The target is a DUF4313 domain-containing protein from Eubacteriales.

Target sequence: MNQEEVVLCGSSAYTKKYYLNPDFQKIPQGIQDELKLMCVLYTEDVGGTLTLKFDEDGDLVFETAADEGDLLYDEIGSVLKMKQLQNTKQELLESLEMYYKVMHQLDA

Starting antibody Fv, numbered sequentially along each chain: VH: EVQLVQSGAEVKKPGSSVKVSCKASGYTFTLYTMHWVRQAPGQGLEWIGEIDIDEDEINYNQKFKDRATLTVDKSTSTAYMELSSLRSEDTAVYYCARSFDFGDLYLGMNIWGQGTLVTVSS VL: DIQMTQSPSSVSASVGDRVTITCKASQGIDNDLAWYQQKPGKSPKLLIYAQGNLYSGVPSRFSDSGSGTDFTLTISSLQPEDFATYFCQQGRSYPYTFGGGTKVEIK

Here is the predicted structure of the unmutated complex.
């Protein structure tokens, strides 16, 4: 299959940096700000890293990770808070999936 | 529980104005575009205009430009459509509807209010 | 304004039939086309957006095809709950405009 996962954005508590994939720079600024706030607040609260990416079906998925040796990372707490974030922002996340599927169609 | 809940039915005299409200819940109000669409009895759908709430940009159907006013109250997540100088042909169900627009991409109106019947009669 | 010409204006069909509704734009609209279903006394519901994209929760018997100016909505196997009026709508150019509607009646 020619379809691959596409990173949307991510944040790291280790580097204290946020990343937005340049292919999404045309997203309205209010939405870019919301994505940044979501990611940065999550990793400030939980630690580790958070990556949002579109899978091969066009569904937006969250990927969390911790560096080797991060003894303060709460794996169970991180999953619970990730699910809370997904529920709280469900409409925005589903709307971004709609957008992505149209973009993908246009690239065909 | 994404909802758009509109104000109740109204009966108006010709020459007066009506202001229909549309309260949004279950999503971040400012990140979406709000449309207003009307439907006269037994008729099709007519687009009145839209407001891009994040950018504070309003686009009117030229047919309504001099009579329609679209506003929002961000603090209450409520959109408003005011139509002035009412005529009998303005009798219709008025809908608010939400879309998620990116630049030039139009993704359809995926959430609609229940509609508000406005009857204009002498 | 971009005029959306929808046909037929009505169709009577039996459960299980394939129903096809066409929509023609007076100018190119790329794939900025949406389809809506409206039942009596209810608000419209989005079926398909940006040509070819089925909205969440819409049954897979609904599909569309076309691009540019000529578009088609297909219900592959009509069900009793599909009795409704269907509208196309272009979102390419202001003012946004709707087709005149197609009323689907179950025999």
């Amino acid at each position: 299959m020619n379809q691959e996962e596409v990173v949307l954005c991510g944040s790291s508590a280790y580097t204290k940096k946020y990343y937005l994939n340049p292919d999404f720079q045309k997203i309205p600024q209010g939405i870019q700000d919301e994505l940044k706030l979501m990611c940065v607040l999550y990793t400030e609260d939980v630690g580790g890293t958070l990556t949002l990416k579109f899978d091969e079906d066009g569904d937006l998925v969250f990927e969390t990770a911790a560096d080797e040796g991060d003894l303060l990372y709460d794996e169970i707490g991180s999953v619970l808070k990730m699910k809370q974030l997904q529920n709280t922002k469900q409409e925005l996340l589903e709307s971004l999936e709609m957008y992505y599927k149209v973009m993908h169609q246009l690239d065909a | 529980e994404v909802q758009l809940v509109q104000s109740g039915a109204e009966v108006k005299k010709p020459g007066s104005s009506v202001k229909v409200s549309c309260k949004a819940s279950g999503y971040t109000f400012t990140l979406y575009t709000m449309h207003w669409v009307r439907q006269a009895p037994g008729q099709g759908l007519e687009w009145i205009g839209e407001i891009d709430i994040d950018e504070d940009e309003i686009n009117y159907n030229q047919k309504f430009k001099d009579r329609a006013t679209l506003t929002v109250d961000k603090s209450t997540s409520t959109a408003y459509m005011e139509l002035s100088s009412l005529r009998s042909e303005d009798t219709a169900v008025y809908y608010c509807a939400r879309s998620f627009d990116f630049g030039d991409l139009y993704l359809g109106m995926n959430i609609w209010g229940q509609g508000t019947l406005v009857t204009v009669s002498s | 304004d971009i005029q959306m010409t929808q046909s037929p204006s009505s169709v009577s069909a039996s459960v299980g039939d394939r129903v096809t509704i066409t929509c023609k734009a007076s100018q190119g609209i790329d794939n900025d086309l949406a389809w809506y279903q409206q039942k009596p006394g209810k608000s419209p519901k989005l079926l398909i957006y940006a040509q070819g994209n089925l909205y969440s929760g819409v049954p897979s018997r609904f599909s569309d095809s076309g691009s540019g100016t000529d578009f088609t909505l297909t219900i592959s196997s009509l069900q009793p709950e599909d009795f409704a009026t269907y509208f196309c709508q272009q979102g390419r150019s202001y003012p946004y405009t709707f087709g005149g509607g197609t009323k689907v009646e179950i025999k």

Every structure and binding effect here is computed rather than measured, and could be mistaken.

## Design 1

Taken on its own, heavy L105I is predicted to favor binding. In CDR-H3, leucine touches target Tyr99 and Val102. Isoleucine also reaches target Met103 and Leu106, so its branching probably suits this hydrophobic helix face. This becomes the parent sequence, which we build on and compare against.

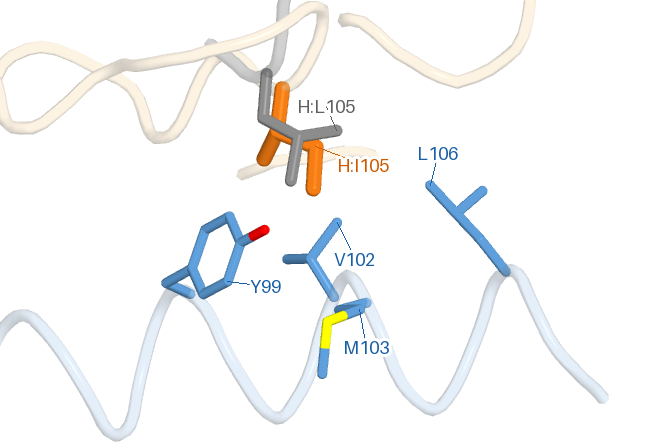
Heavy L105I, old side chain gray and new orange, with target Tyr99, Val102, Met103 and Leu106 in blue. These views use one predicted model apiece and draw its polar contacts as dashes; the text counts only contacts that most of the models share.

## Design 2

Swap in heavy L31V and predicted binding weakens. This CDR-H1 leucine lies against target Gly30, Ile31, Glu34 and Leu92. Valine, apparently too short, loses Glu34 and Leu92, so we keep leucine.

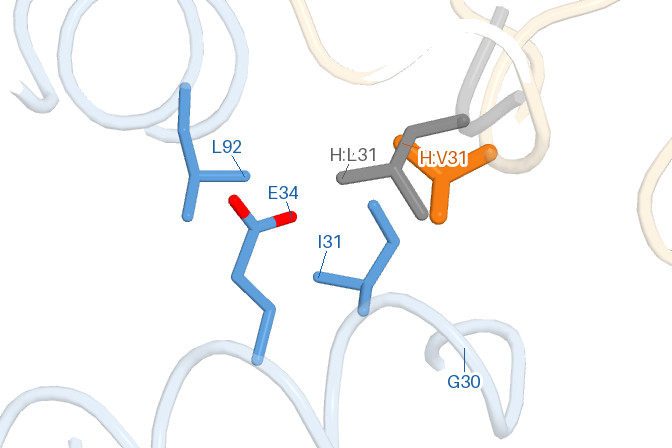
Heavy L31V with target Gly30, Ile31, Glu34 and Leu92.

## Design 3

If I had to sum up the prediction for heavy L107I/light Y49W, it'd be far worse. Heavy Leu107 covers target Met98, Tyr99 and Val102, whereas isoleucine retains only Met98. The light framework tryptophan keeps tyrosine's contacts with target Met98 and Val102. I suspect the lost packing, though either mutation could be responsible.

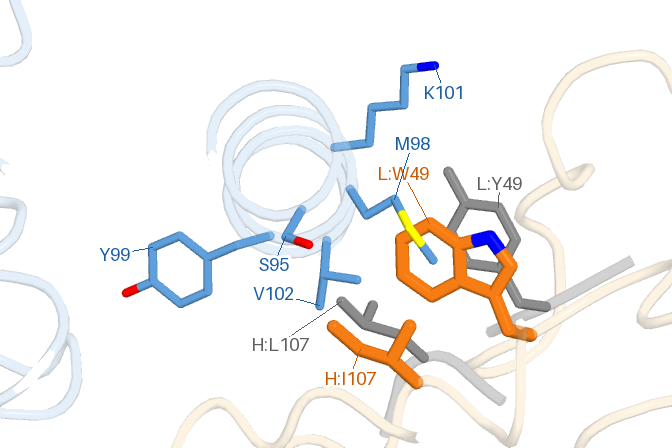
Heavy L107I/light Y49W with target Met98, Tyr99 and Val102.

## Design 4

Now let's look at light Y49R/N53F. The predicted call: much reduced binding. The complex can't be placed reliably, so I can only infer why. Arginine would bring charge beside target Met98 and Val102, and phenylalanine cannot make asparagine's hydrogen bond to target Gln105.

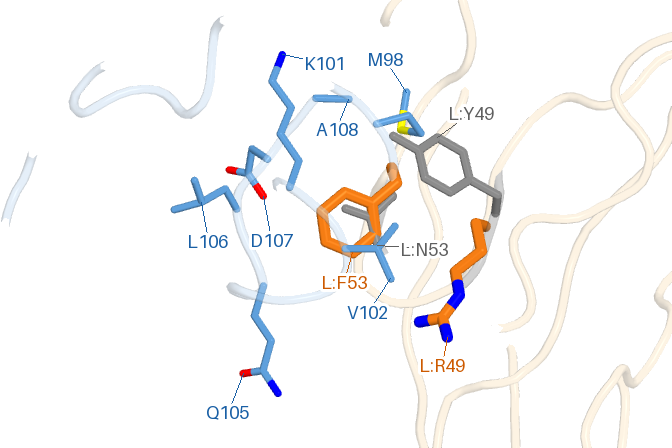
Light Y49R/N53F with target Met98, Val102 and Gln105.

## Design 5

As a variant of the parent sequence, heavy L107K/light Y55T is predicted to bind far more weakly. Both original residues touch target Met98. The new geometry is uncertain, but adding charge and removing a ring plausibly spoil that hydrophobic cover.

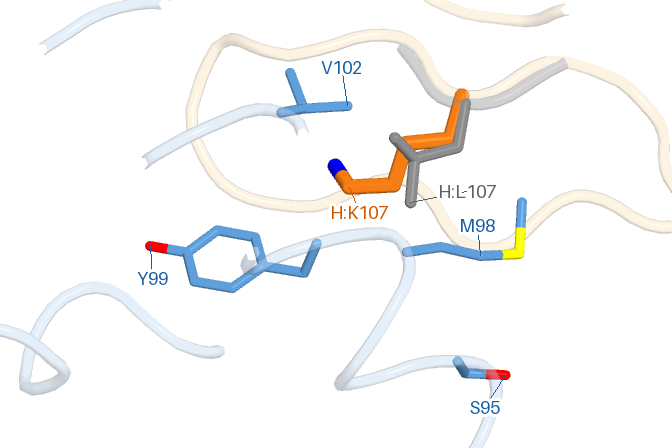
Heavy L107K with target Met98, Tyr99 and Val102.

## Design 6

Taken as a pair, heavy I105L/L107F is predicted to disfavor binding. Phenylalanine keeps the partners of heavy Leu107, but the restored heavy Leu105 touches only target Tyr99. Undoing our earlier gain may be explanation enough.

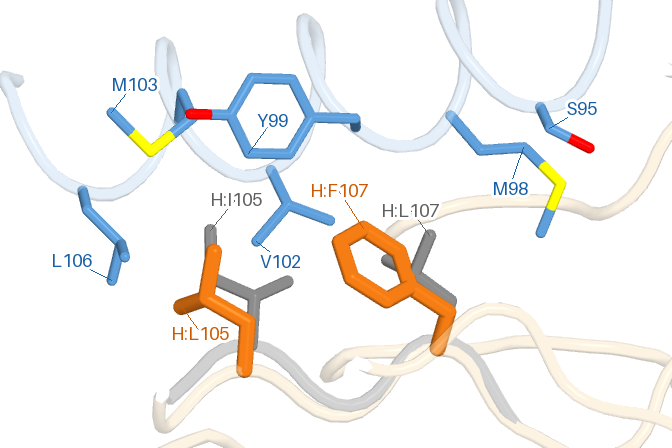
Heavy I105L/L107F with target Met98, Tyr99, Val102, Met103 and Leu106.

## Design 7

Swap in heavy Y32P/L107D and we expect a far weaker binder. No trustworthy arrangement emerges. Proline cannot supply tyrosine's hydrogen bonds to target Ser95 and the Glu91 backbone, while aspartate would put a charge against a greasy surface. Either could hurt.

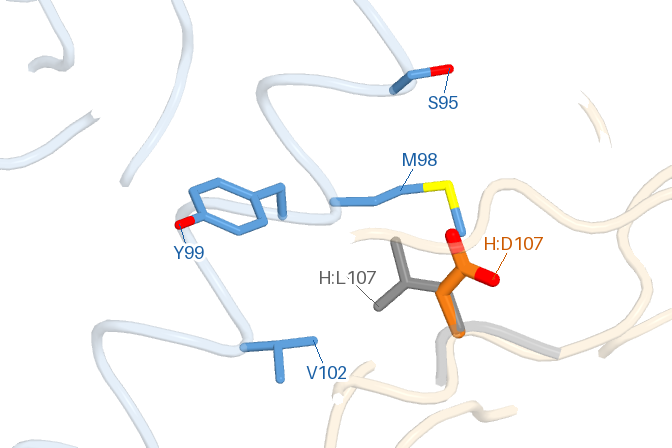
Heavy L107D with target Met98, Tyr99 and Val102.

## Design 8

In a word, the prediction for heavy R98K/light N53Q is neutral. Lysine preserves the salt bridge to target Glu91. Glutamine preserves the hydrogen bond to target Gln105 and also touches Lys101. Similar chemistry seems to do a similar job, and the parent sequence stays.

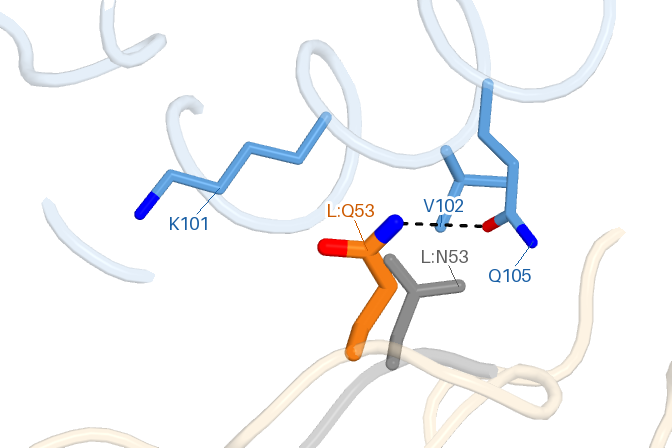
Light N53Q with target Lys101, Val102 and Gln105.

## Design 9

Next is heavy Y27H, in CDR-H1. The predicted call: reduced binding. Both rings rest against target Glu91, so the contacts don't explain the drop.

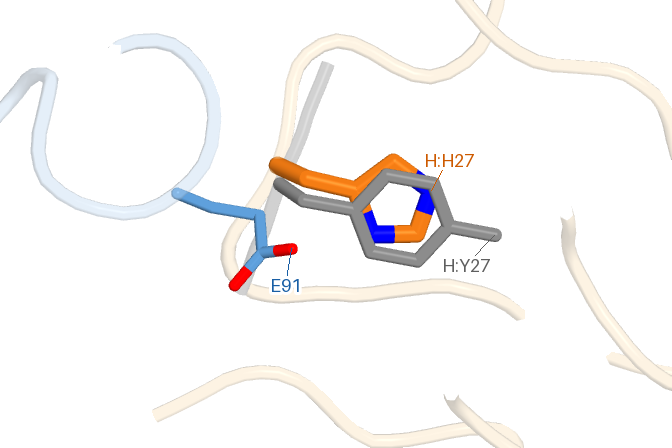
Heavy Y27H with target Glu91.

## Design 10

As a variant of the parent sequence, heavy Y32H/F102Y is computed to bind far more weakly, with no dependable structure. Histidine may miss tyrosine's hydrogen bonds, or the hydroxyl added at heavy 102 may sit poorly among target Ile27, Pro28, Ile31 and Tyr99.

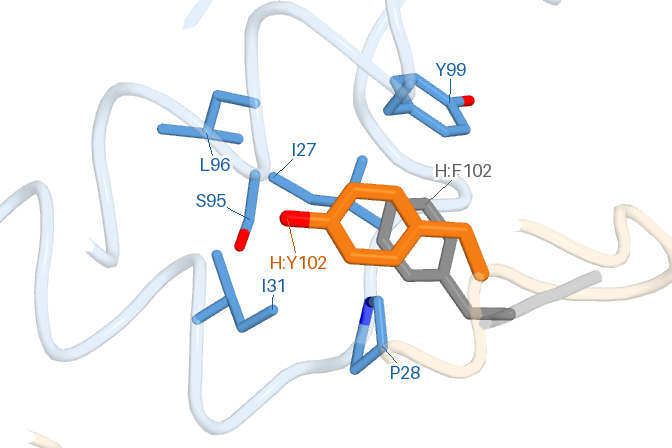
Heavy F102Y with target Ile27, Pro28, Ile31 and Tyr99.

## Design 11

On its own, heavy L107N is predicted to disfavor binding. Asparagine keeps target Met98 but lets go of Tyr99 and Val102. This mutation isolates the position, and suggests that leucine's nonpolar reach matters.

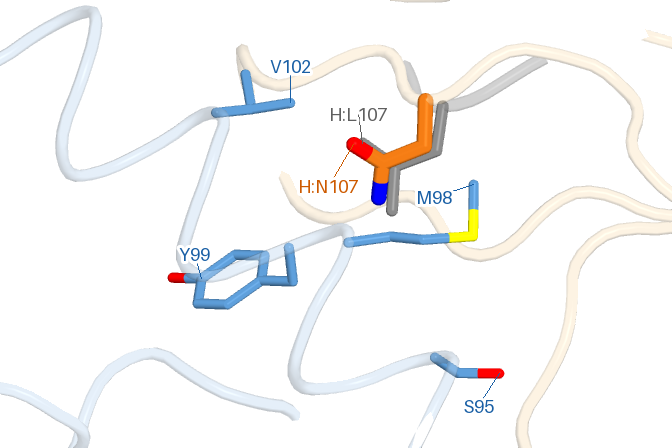
Heavy L107N with target Met98, Tyr99 and Val102.

## Design 12

Swap in heavy L31F and predicted binding strengthens. Phenylalanine meets the same target residues as leucine: Gly30, Ile31, Glu34 and Leu92. The larger ring may fill the space between these helices more fully, which fits valine's poorer showing. It joins heavy Ile105 in the parent sequence.

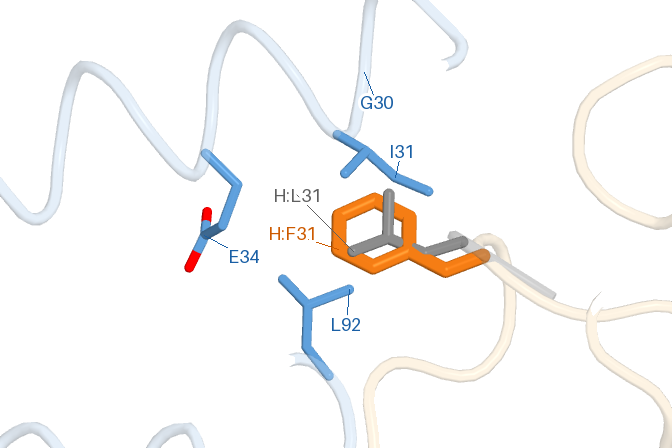
Heavy L31F with target Gly30, Ile31, Glu34 and Leu92.

## Design 13

My word for the prediction on heavy Y27E is worse. Glutamate still touches target Glu91, where like charges may repel. Nearby, heavy Phe29 gains contacts, but heavy Tyr32 loses its hydrogen bonds and heavy Phe31 loses target Leu92.

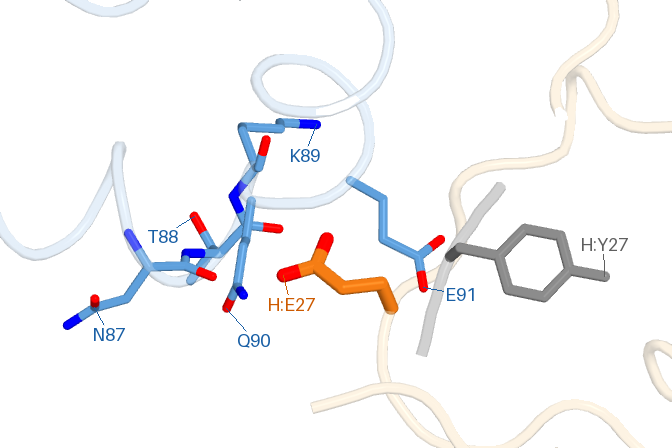
Heavy Y27E with target Asn87 through Glu91.

## Design 14

Consider heavy F31M/light Q51N. The predicted call: greatly reduced binding. Methionine loses the ring's contact with target Gly30, and in CDR-L2 the backbone hydrogen bond from light 51 to target Gln105 disappears. Both ends of the interface seem to loosen, and I can't divide the blame.

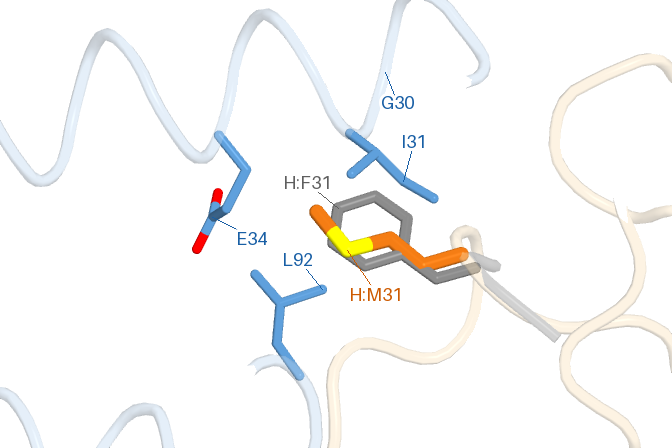
Heavy F31M with target Gly30, Ile31, Glu34 and Leu92.

## Design 15

As a variant of the parent sequence, heavy D54E/F102A is a stronger predicted binder. In CDR-H2, aspartate has no stable contact in the parent, while the longer glutamate hydrogen-bonds to the backbone of target Gly30. Alanine keeps target Tyr99 and gives up the Lys26 to Pro28 loop, but neighboring heavy Gly103 gains a backbone-to-backbone hydrogen bond with target Lys26. Perhaps removing the ring lets the loops approach. Neither mutation is tested alone, and we carry both forward.

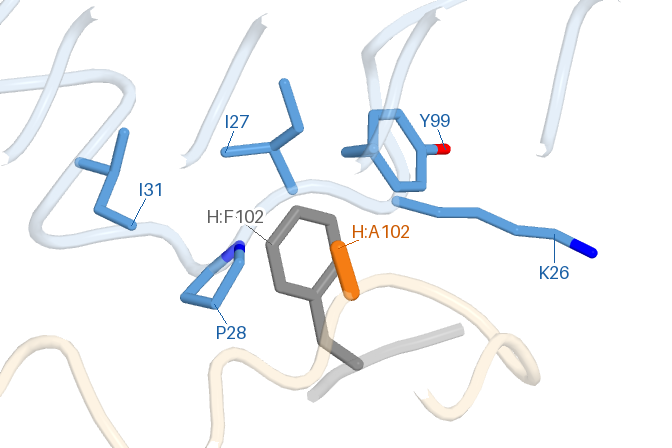
Heavy F102A with target Lys26, Ile27, Pro28 and Tyr99.

## Design 16

Taken together, heavy Y32W/L107F is predicted to disfavor binding sharply. The docking is too uncertain to read. Both side chains grow, so they may crowd the target helix around Ser95 and Met98, where tyrosine and leucine already fit.

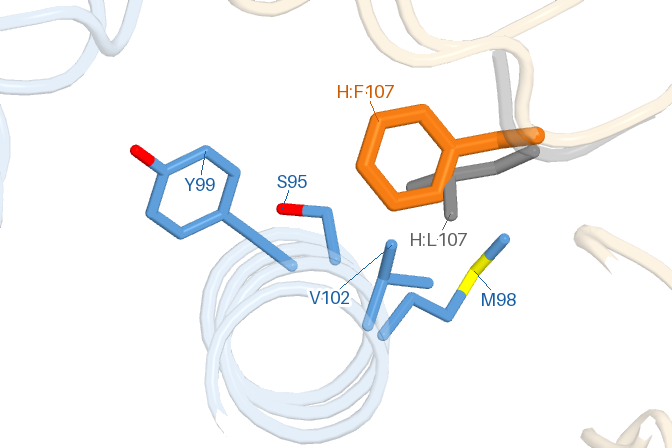
Heavy L107F with target Ser95, Met98, Tyr99 and Val102.

## Design 17

Swap in heavy F31L/I105L, restoring both starting leucines, and modelled binding weakens. Heavy 31 keeps its partners, but heavy 105 loses target Leu106, and heavy Gly103 loses its bond to target Lys26. That agrees with the single mutations, so phenylalanine and isoleucine stay.

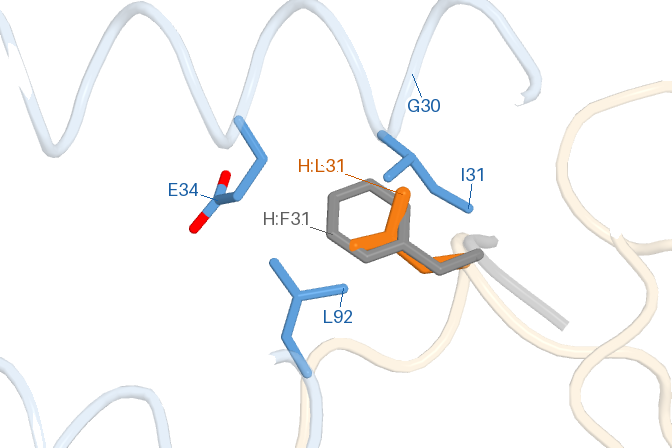
Heavy F31L with target Gly30, Ile31, Glu34 and Leu92.

## Design 18

If I had to sum up heavy Y106W/light N31I, the prediction would be better. Neither ring at heavy 106 holds a lasting target contact. In CDR-L1, isoleucine reaches target Gln105 and Leu106, which asparagine doesn't, and the backbones of light Ala50 and Gln51 gain hydrogen bonds to target Gln105. Extended packing is a plausible cause, although tryptophan could help indirectly. We keep both.

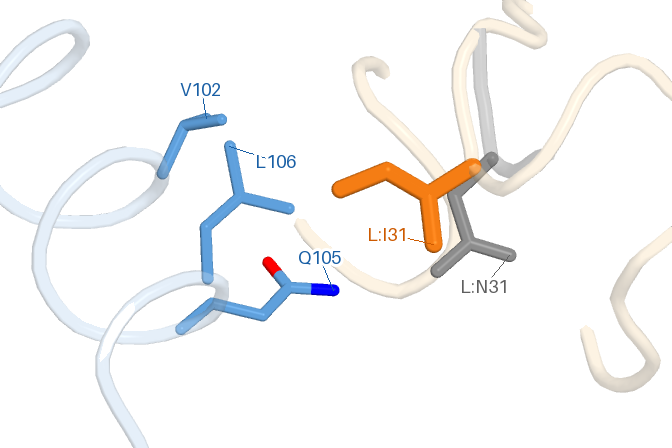
Light N31I with target Val102, Gln105 and Leu106.

## What this target wants

Our best design overall carries heavy L31F/D54E/F102A/L105I/Y106W and light N31I. It is predicted to bind far better than the start, with a confidently modelled interface.

Final sequence: VH: EVQLVQSGAEVKKPGSSVKVSCKASGYTFTFYTMHWVRQAPGQGLEWIGEIDIEEDEINYNQKFKDRATLTVDKSTSTAYMELSSLRSEDTAVYYCARSFDAGDIWLGMNIWGQGTLVTVSS VL: DIQMTQSPSSVSASVGDRVTITCKASQGIDIDLAWYQQKPGKSPKLLIYAQGNLYSGVPSRFSDSGSGTDFTLTISSLQPEDFATYFCQQGRSYPYTFGGGTKVEIK

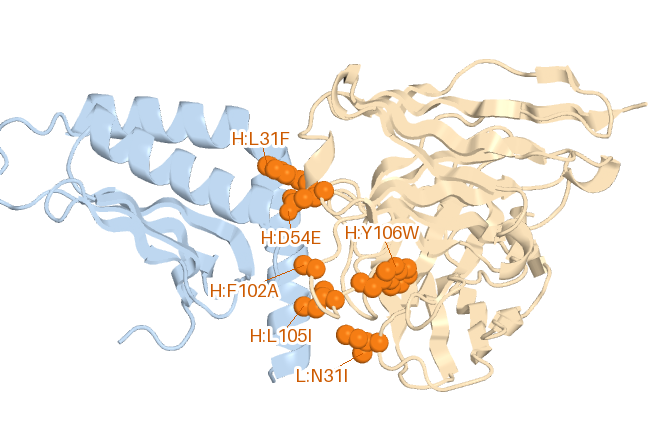
The final complex, target pale blue and binder pale orange, with side chains that differ from the start as orange spheres.

The predictions favor well-fitted hydrophobic cover along the target helix from Met98 to Leu106. That means isoleucine at heavy 105 and leucine at heavy 107, flanked by light Tyr49 and Tyr55. Between target Ile31 and Leu92, they favor a large nonpolar side chain at heavy 31, with phenylalanine ahead of leucine and leucine ahead of valine.

Around that core, the favored designs keep polar partners: heavy Tyr32 for target Ser95, arginine or lysine at heavy 98 for target Glu91, and an amide at light 53 for target Gln105. Heavy Glu54 with Ala102, and heavy Trp106 with light Ile31, have support only as pairs.

The predictions argue against shrinking heavy 31, putting histidine or glutamate at heavy 27, or making heavy 107 polar. Every design replacing heavy Tyr32 or light Tyr49 also fares far worse, though always alongside another mutation, so I would leave those tyrosines in place.